# Side-chain swaps in a nanobody against a putative Se/S carrier protein

The target is the putative Se/S carrier protein-like domain-containing protein from Sporomusaceae.

Target sequence: MTAGVKSSGTEHYDWLISFASVHQAIKAEKILVQAGIKVTAMPTPREIDISCGQCLLIAAGDEAAAFKLFAAGQVRWAKLYRRTLAQGPGGPVKIYERVSENTQL

Starting nanobody, numbered sequentially rather than by an antibody scheme: DVQLVESGGGLVQPGGSLRLSCVASGFTVSDTTVGWVRQAPGKGLEWVSEINTGGTTRYADSVKGRFAISRDNAKNTLYLQMNRLKPEDTAVYYCARGEEGGRTFFYAGQGTQVTVSS

A model of the two together, with the target as the first chain:
Amino acid sequence: MTAGVKSSGTEHYDWLISFASVHQAIKAEKILVQAGIKVTAMPTPREIDISCGQCLLIAAGDEAAAFKLFAAGQVRWAKLYRRTLAQGPGGPVKIYERVSENTQL
Amino acid sequence: DVQLVESGGGLVQPGGSLRLSCVASGFTVSDTTVGWVRQAPGKGLEWVSEINTGGTTRYADSVKGRFAISRDNAKNTLYLQMNRLKPEDTAVYYCARGEEGGRTFFYAGQGTQVTVSS
Repeated sequence: MTAGVKSSGTEHYDWLISFASVHQAIKAEKILVQAGIKVTAMPTPREIDISCGQCLLIAAGDEAAAFKLFAAGQVRWAKLYRRTLAQGPGGPVKIYERVSENTQL
Repeated sequence: DVQLVESGGGLVQPGGSLRLSCVASGFTVSDTTVGWVRQAPGKGLEWVSEINTGGTTRYADSVKGRFAISRDNAKNTLYLQMNRLKPEDTAVYYCARGEEGGRTFFYAGQGTQVTVSS
């Protein structure tokens, strides 16, 4: 993997995607499942956005396919975060980088 | 919307010092844990330091005794004083927001480059 854009170019990470609404998150999850893309739904971490209810996690490498499907299905995603593990003071911590925002909302 | 704008990086010789700043908007730096993470060329992201709402500071072992985190609540600004810099401190430094006592940090800034080279 080529480094050079954001915080992590070579380490283990996945993607967290937020949506305009819980309805949009549910729609997105269905689309991804139907396409065979592994997806995990989870509550939005409080550190990111207190008002957003549900986010989706997808594996590194699936983002291009996922976002093509979202465009085709007119899914109103909101923000894309890269999620990485790093060593913190009491063990591993999860670090979220906002990589992108949907400017079409 | 949360914004974090880092500054203060530069080129410095080993043994030198730099002070990094991070101006925050969209939240109050005293209301949450805030800190610094870094990414060296070709390496993964590394947590560096944090300061919680109560003012307790913590540091990665690699920087303990050399770096000091602080904040100025009136300016909504986080600082990292870096002393006795080493070539292995070369990285892009990002400021981050975290949860009190939690395992999650968020950053969104462009970072500031620190290069330590003789």

All structures and binding outcomes here are computed predictions, not measurements.

## 1. Thr104Ile

What happens when a threonine in the binder's CDR3 loop becomes the more hydrophobic isoleucine? Thr104Ile is predicted to be neutral. Threonine lies against target Glu47 and Tyr96, while isoleucine touches only Tyr96. Extra hydrophobicity seems to buy nothing here, and the starting design remains the running best.

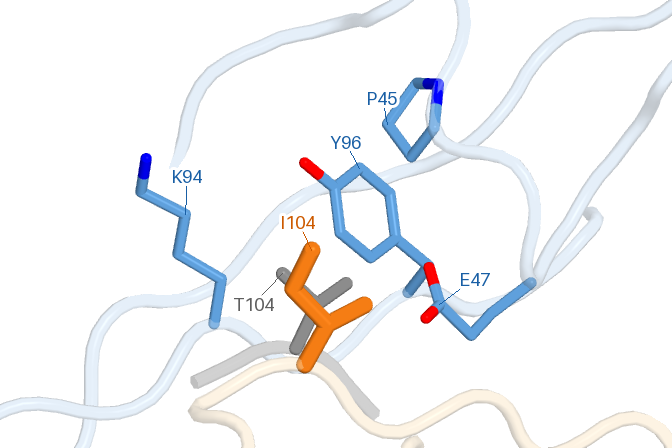
Thr104Ile, with the old side chain in gray, the new in orange, and target Pro45, Glu47, Lys94 and Tyr96 in blue. In every panel, a dashed line is a polar contact in that particular model; the text goes by what most predictions agree on, which may be fewer bonds.

## 2. Tyr107Arg

How does a positive charge fare at the end of CDR3? With Tyr107Arg, predicted binding is stronger, and the swap is carried forward. Arginine keeps tyrosine's packing against target Ile95 and Glu97 and its backbone pairing with Tyr96, but turns the hydrogen bond to Glu97 into a salt bridge. That charge pair plausibly outweighs the losses, which include a backbone bond to target Arg98 and the salt bridges of binder Asp1.

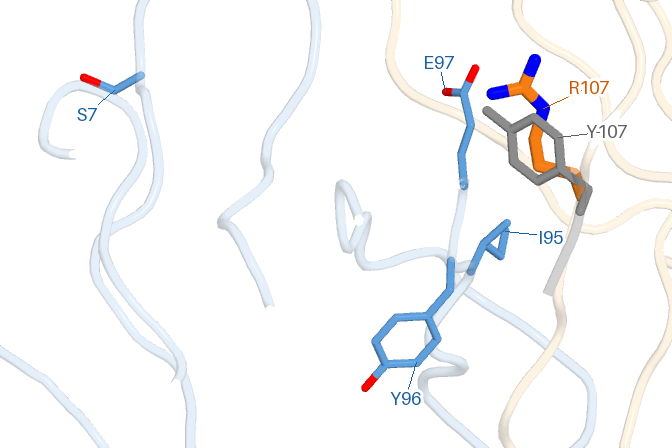
Tyr107Arg beside target Ile95, Tyr96 and Glu97.

## 3. Arg103Trp

Can a broad aromatic ring stand in for the arginine in the middle of the loop? Arg103Trp underperforms in silico and is dropped. Arginine hydrogen-bonds to the backbone of target Pro89, Gly91 and Pro92 and rests on Val93. Tryptophan probably cannot reproduce that polar network, but the variant has no reliably modeled placement, so the reason is uncertain.

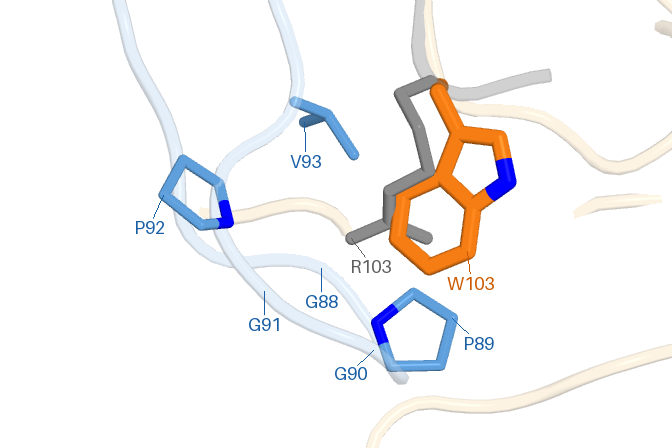
Arg103Trp with the target stretch from Gly88 to Val93.

## 4. Thr104Asp

What if binder position 104 is acidic? Thr104Asp is predicted to stabilize the complex greatly and joins the running best. Where threonine touches only target Tyr96, aspartate also lies against Lys94 and hydrogen-bonds to its backbone. A short hydrogen-bond acceptor seems to suit this strand edge, and the lysine's positive charge may help. Elsewhere, binder Glu100 gains a backbone hydrogen bond to target Glu47, and binder Phe105 moves from target Val93 onto Ile95.

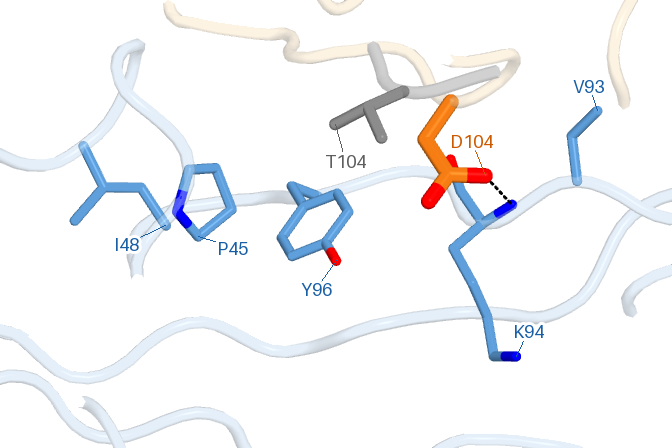
Thr104Asp near target Val93, Lys94 and Tyr96.

## 5. Glu99Lys

What does reversing a charge early in CDR3 do? Predicted affinity falls with Glu99Lys, so glutamate stays. It only grazes target Pro45 and Glu47, whereas lysine settles against Glu47. The opposite charges look attractive, yet no salt bridge forms, and the hydrogen bonds from binder Glu100 to target Glu47 and binder Asp104 to target Lys94 disappear. The longer side chain may unsettle its neighbors.

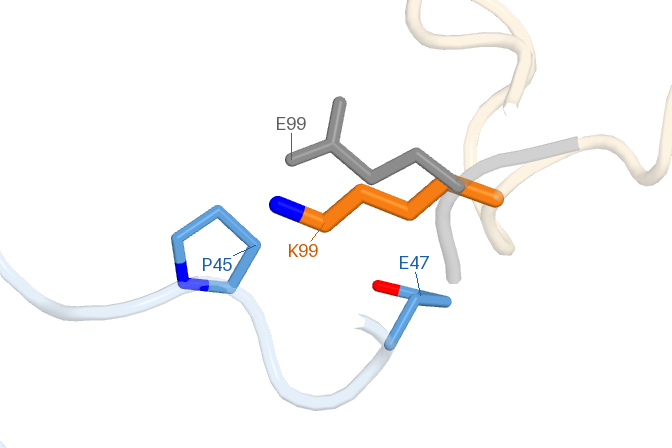
Glu99Lys next to target Pro45 and Glu47.

## 6. Phe106His

Is one ring as good as another at binder position 106? Phe106His is predicted to be strongly deleterious and is set aside. Phenylalanine sits among target Pro45, Glu47, Ile48 and Tyr96, between a loop and a strand. Histidine adds a hydrogen bond to the Glu47 backbone but loses Pro45, and binder Glu100 loses its bond to target Glu47. A polar ring appears ill suited to this largely nonpolar pocket.

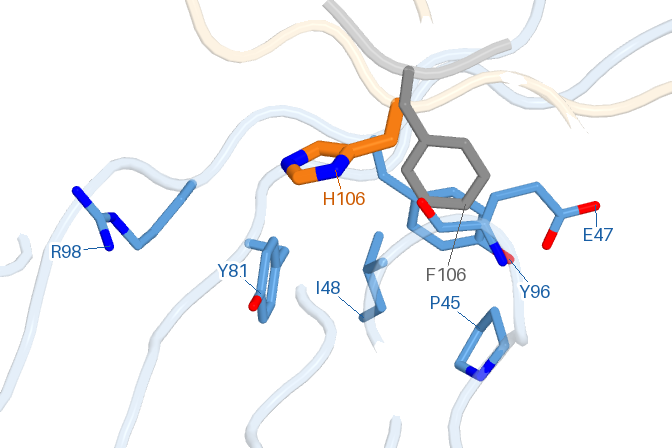
Phe106His among target Pro45, Glu47, Ile48, Tyr81 and Tyr96.

## 7. Phe106Lys

What about a flexible, positively charged chain in the same place? Predicted binding is much weaker with Phe106Lys, and phenylalanine is retained. Of the ring's partners on the target, lysine keeps only Ile48, and it makes no salt bridge with Glu47. The likely costs are lost packing and an unpaired charge in greasy surroundings.

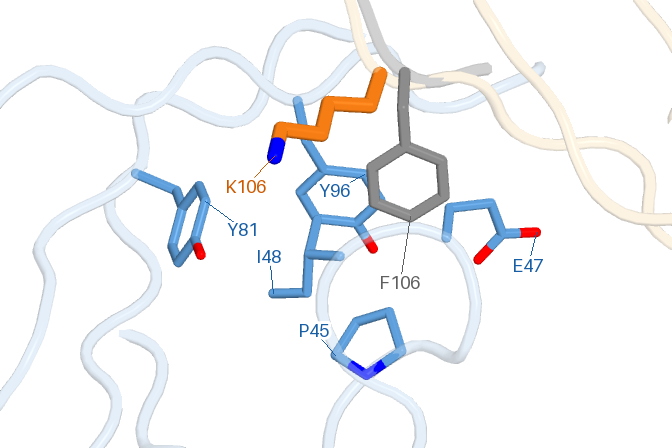
Phe106Lys with target Pro45, Glu47, Ile48, Tyr81 and Tyr96.

## 8. Phe105Arg

How does the binder's neighboring phenylalanine take to becoming arginine? Phe105Arg is predicted to destabilize the complex and is not kept. Backbone pairing with target Lys94 and Tyr96 survives, but the packing against Ile95 goes. This suggests that the side chain matters even where the main chain supplies the hydrogen bonds.

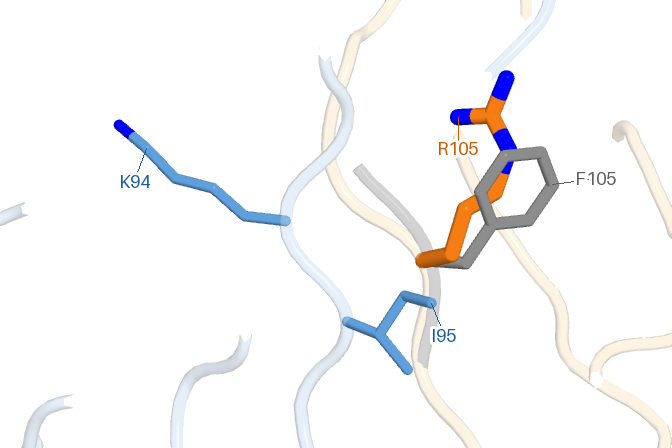
Phe105Arg alongside target Lys94 and Ile95.

## 9. Phe106Leu

Does binder position 106 need to be aromatic? Phe106Leu leaves predicted affinity about the same, and the running best is unchanged. Leucine keeps target Ile48 and Tyr96, gives up Pro45 and Glu47, and reaches Tyr81. Hydrophobic character thus seems to matter more than aromaticity. However, the nanobody also shifts, with its framework residues Leu45 and Trp47 forming backbone bonds to target Gln87, so new contacts may be masking a local loss.

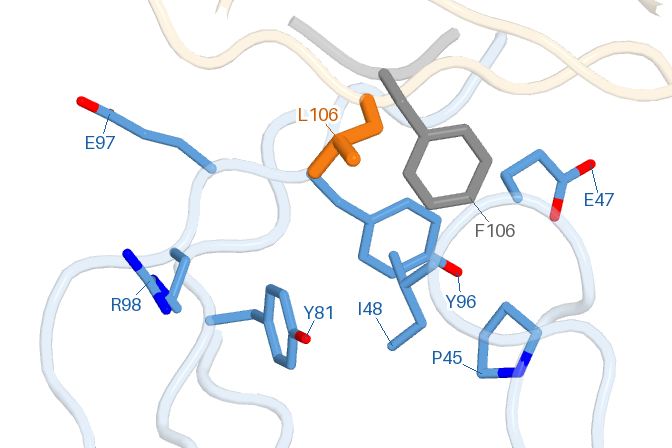
Phe106Leu amid target Pro45, Glu47, Ile48, Tyr81 and Tyr96.

## 10. Glu100Tyr

What follows from trading a CDR3 acid for an aromatic ring? Glu100Tyr outperforms the running best in silico and is adopted. Glutamate forms a salt bridge with target Arg46 but also sits near the like charge of Glu47. Tyrosine packs against Arg46 instead and preserves the backbone hydrogen bond to Glu47, while binder Phe106 gains target Tyr81. Less repulsion and more packing apparently outweigh the salt bridge.

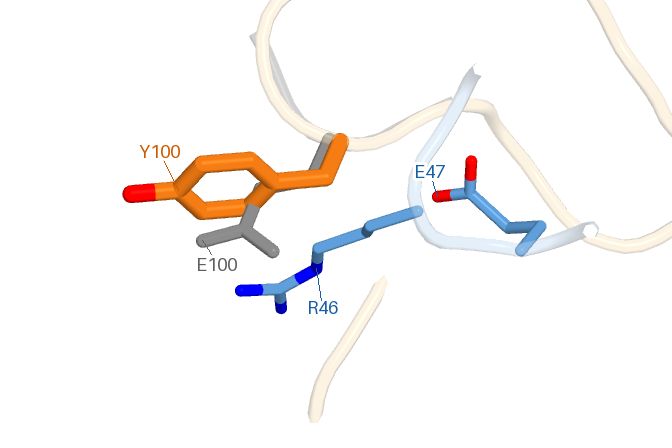
Glu100Tyr beside target Arg46 and Glu47.

## 11. Asp104Ile

How does isoleucine do at binder position 104 in the present design? Predicted affinity falls sharply with Asp104Ile, so aspartate stays. Isoleucine touches target Tyr96 but neither packs against Lys94 nor bonds to its backbone, and binder Tyr100 loses its bond to target Glu47. This agrees with step 1: isoleucine can match threonine, but both seem to lack what the carboxylate provides.

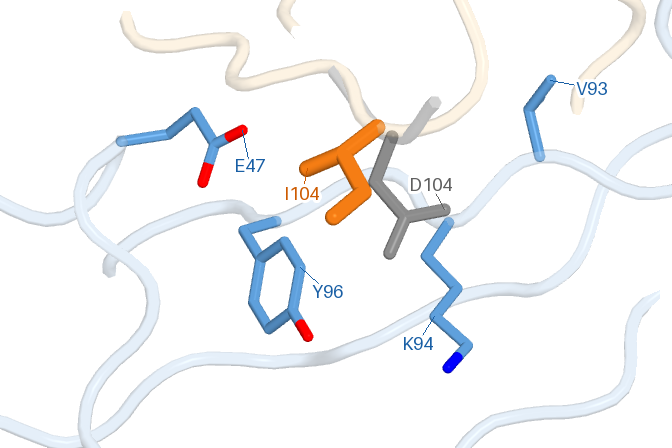
Asp104Ile near target Glu47, Val93, Lys94 and Tyr96.

## 12. Phe105Tyr

What difference does a hydroxyl make on the binder's ring at 105? Phe105Tyr is predicted to destabilize the complex severely and is discarded. The backbone pairing holds, but the ring contacts target Val93 instead of Ile95, and binder Tyr100 comes off target Arg46. As with arginine in step 8, a more polar side chain loses Ile95, which hints that this spot prefers a plain hydrocarbon.

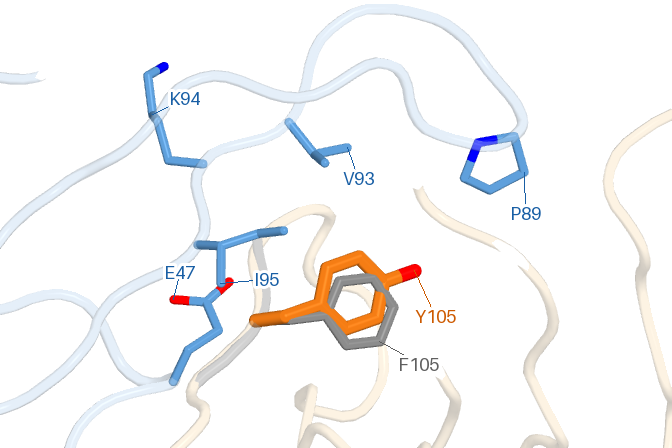
Phe105Tyr with target Val93, Lys94 and Ile95.

## 13. Glu99Tyr

What does the swap from step 10 do one residue earlier in the binder? Glu99Tyr underperforms by a wide margin in silico, leaving the running best as it is. Glutamate only brushes target Glu47, while tyrosine lies against both Glu47 and Pro45. Binder Phe106 loses target Pro45, and binder Gly44 loses its backbone bond to target Thr10. The rings may compete for Pro45, though the contacts hardly explain so large a drop.

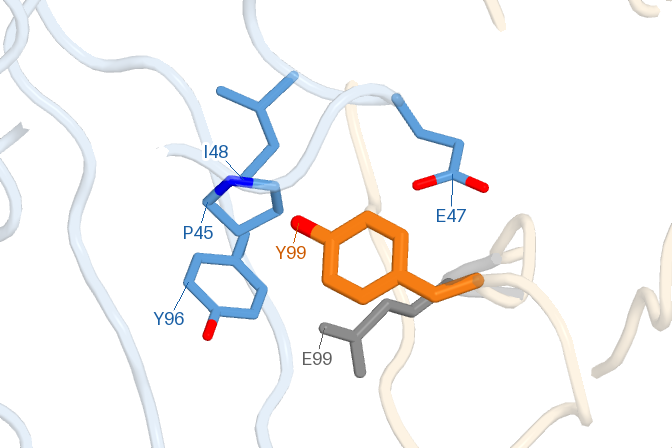
Glu99Tyr near target Pro45, Glu47, Ile48 and Tyr96.

## 14. Phe106Trp

How does a larger ring fare at binder position 106? Predicted binding is far weaker with Phe106Trp, and the swap is dropped. Tryptophan touches the same target residues as phenylalanine, and the only contact lost is the distant bond from binder Gly44 to target Thr10. Crowding is possible, but the contacts do not settle the cause.

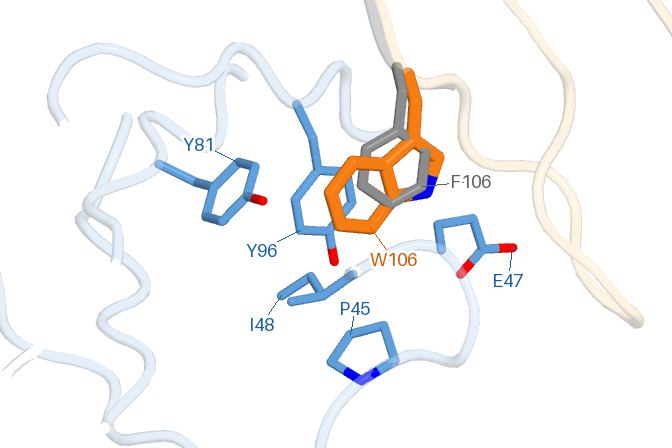
Phe106Trp among target Pro45, Glu47, Ile48, Tyr81 and Tyr96.

## 15. Tyr100Pro

What happens if proline stiffens the binder's loop at position 100? Tyr100Pro is predicted to be highly deleterious, so tyrosine remains. Proline touches target Glu47 but loses both the backbone hydrogen bond to it and the packing against Arg46. With no amide hydrogen and a restricted backbone, it may reshape the loop, and binder Phe105 and Phe106 do both lose packing.

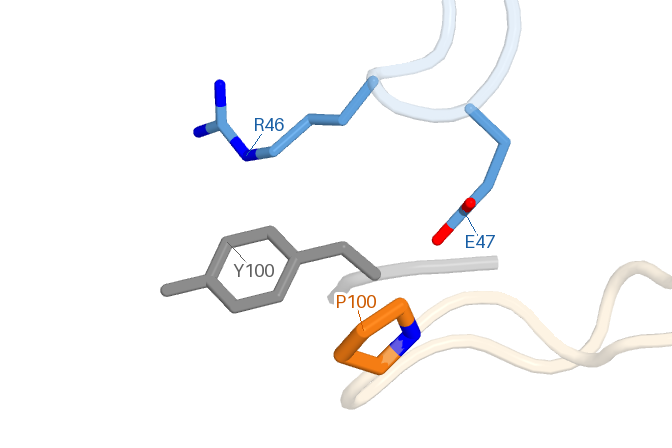
Tyr100Pro next to target Arg46 and Glu47.

## 16. Asp104Pro

And what does proline do at binder position 104? Predicted affinity falls steeply with Asp104Pro, and aspartate is kept. Like isoleucine, proline retains target Tyr96 but gives up the packing and hydrogen bond at Lys94, and binder Tyr100 again loses its bond to target Glu47. The shared pattern points to the missing aspartate more than to rigidity.

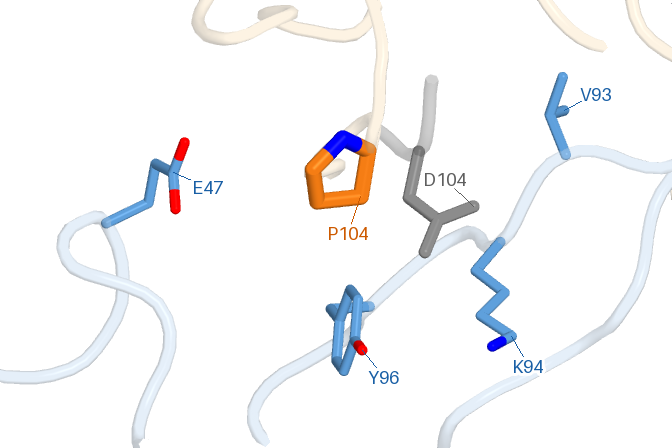
Asp104Pro with target Glu47, Val93, Lys94 and Tyr96.

## What this target wants from a binder

The best design overall is Glu100Tyr + Thr104Asp + Tyr107Arg. Its predicted binding is far stronger than that of the starting nanobody, and its interface is modeled with confidence.

Final sequence: DVQLVESGGGLVQPGGSLRLSCVASGFTVSDTTVGWVRQAPGKGLEWVSEINTGGTTRYADSVKGRFAISRDNAKNTLYLQMNRLKPEDTAVYYCARGEYGGRDFFRAGQGTQVTVSS

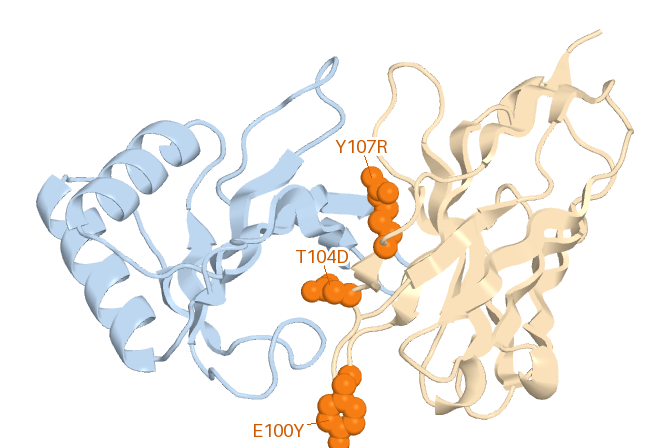
The whole final complex, with the target in pale blue, the binder in pale orange, and the side chains from Glu100Tyr + Thr104Asp + Tyr107Arg as orange spheres.

The predictions favor a CDR3 that pairs its backbone with the target strand at Lys94 and Tyr96 while reaching the target loop from Pro45 to Ile48. Along the strand, they favor binder Asp104 as a short acceptor at target Lys94, binder Phe105 as a nonpolar ring on target Ile95, and binder Arg107 as a positive partner for target Glu97. Binder Arg103 supplies hydrogen bonds to the target backbone from Gly90 to Pro92.

Toward the target loop, they favor an uncharged aromatic at binder position 100, lying on target Arg46, and a medium-sized hydrophobe at binder position 106, either phenylalanine or, with a shifted pose, leucine.

In the binder, they disfavor proline at 100 or 104, tryptophan at 103 or 106, added polarity at 105 or 106, and lysine or tyrosine at 99, where new contacts come at the expense of existing ones.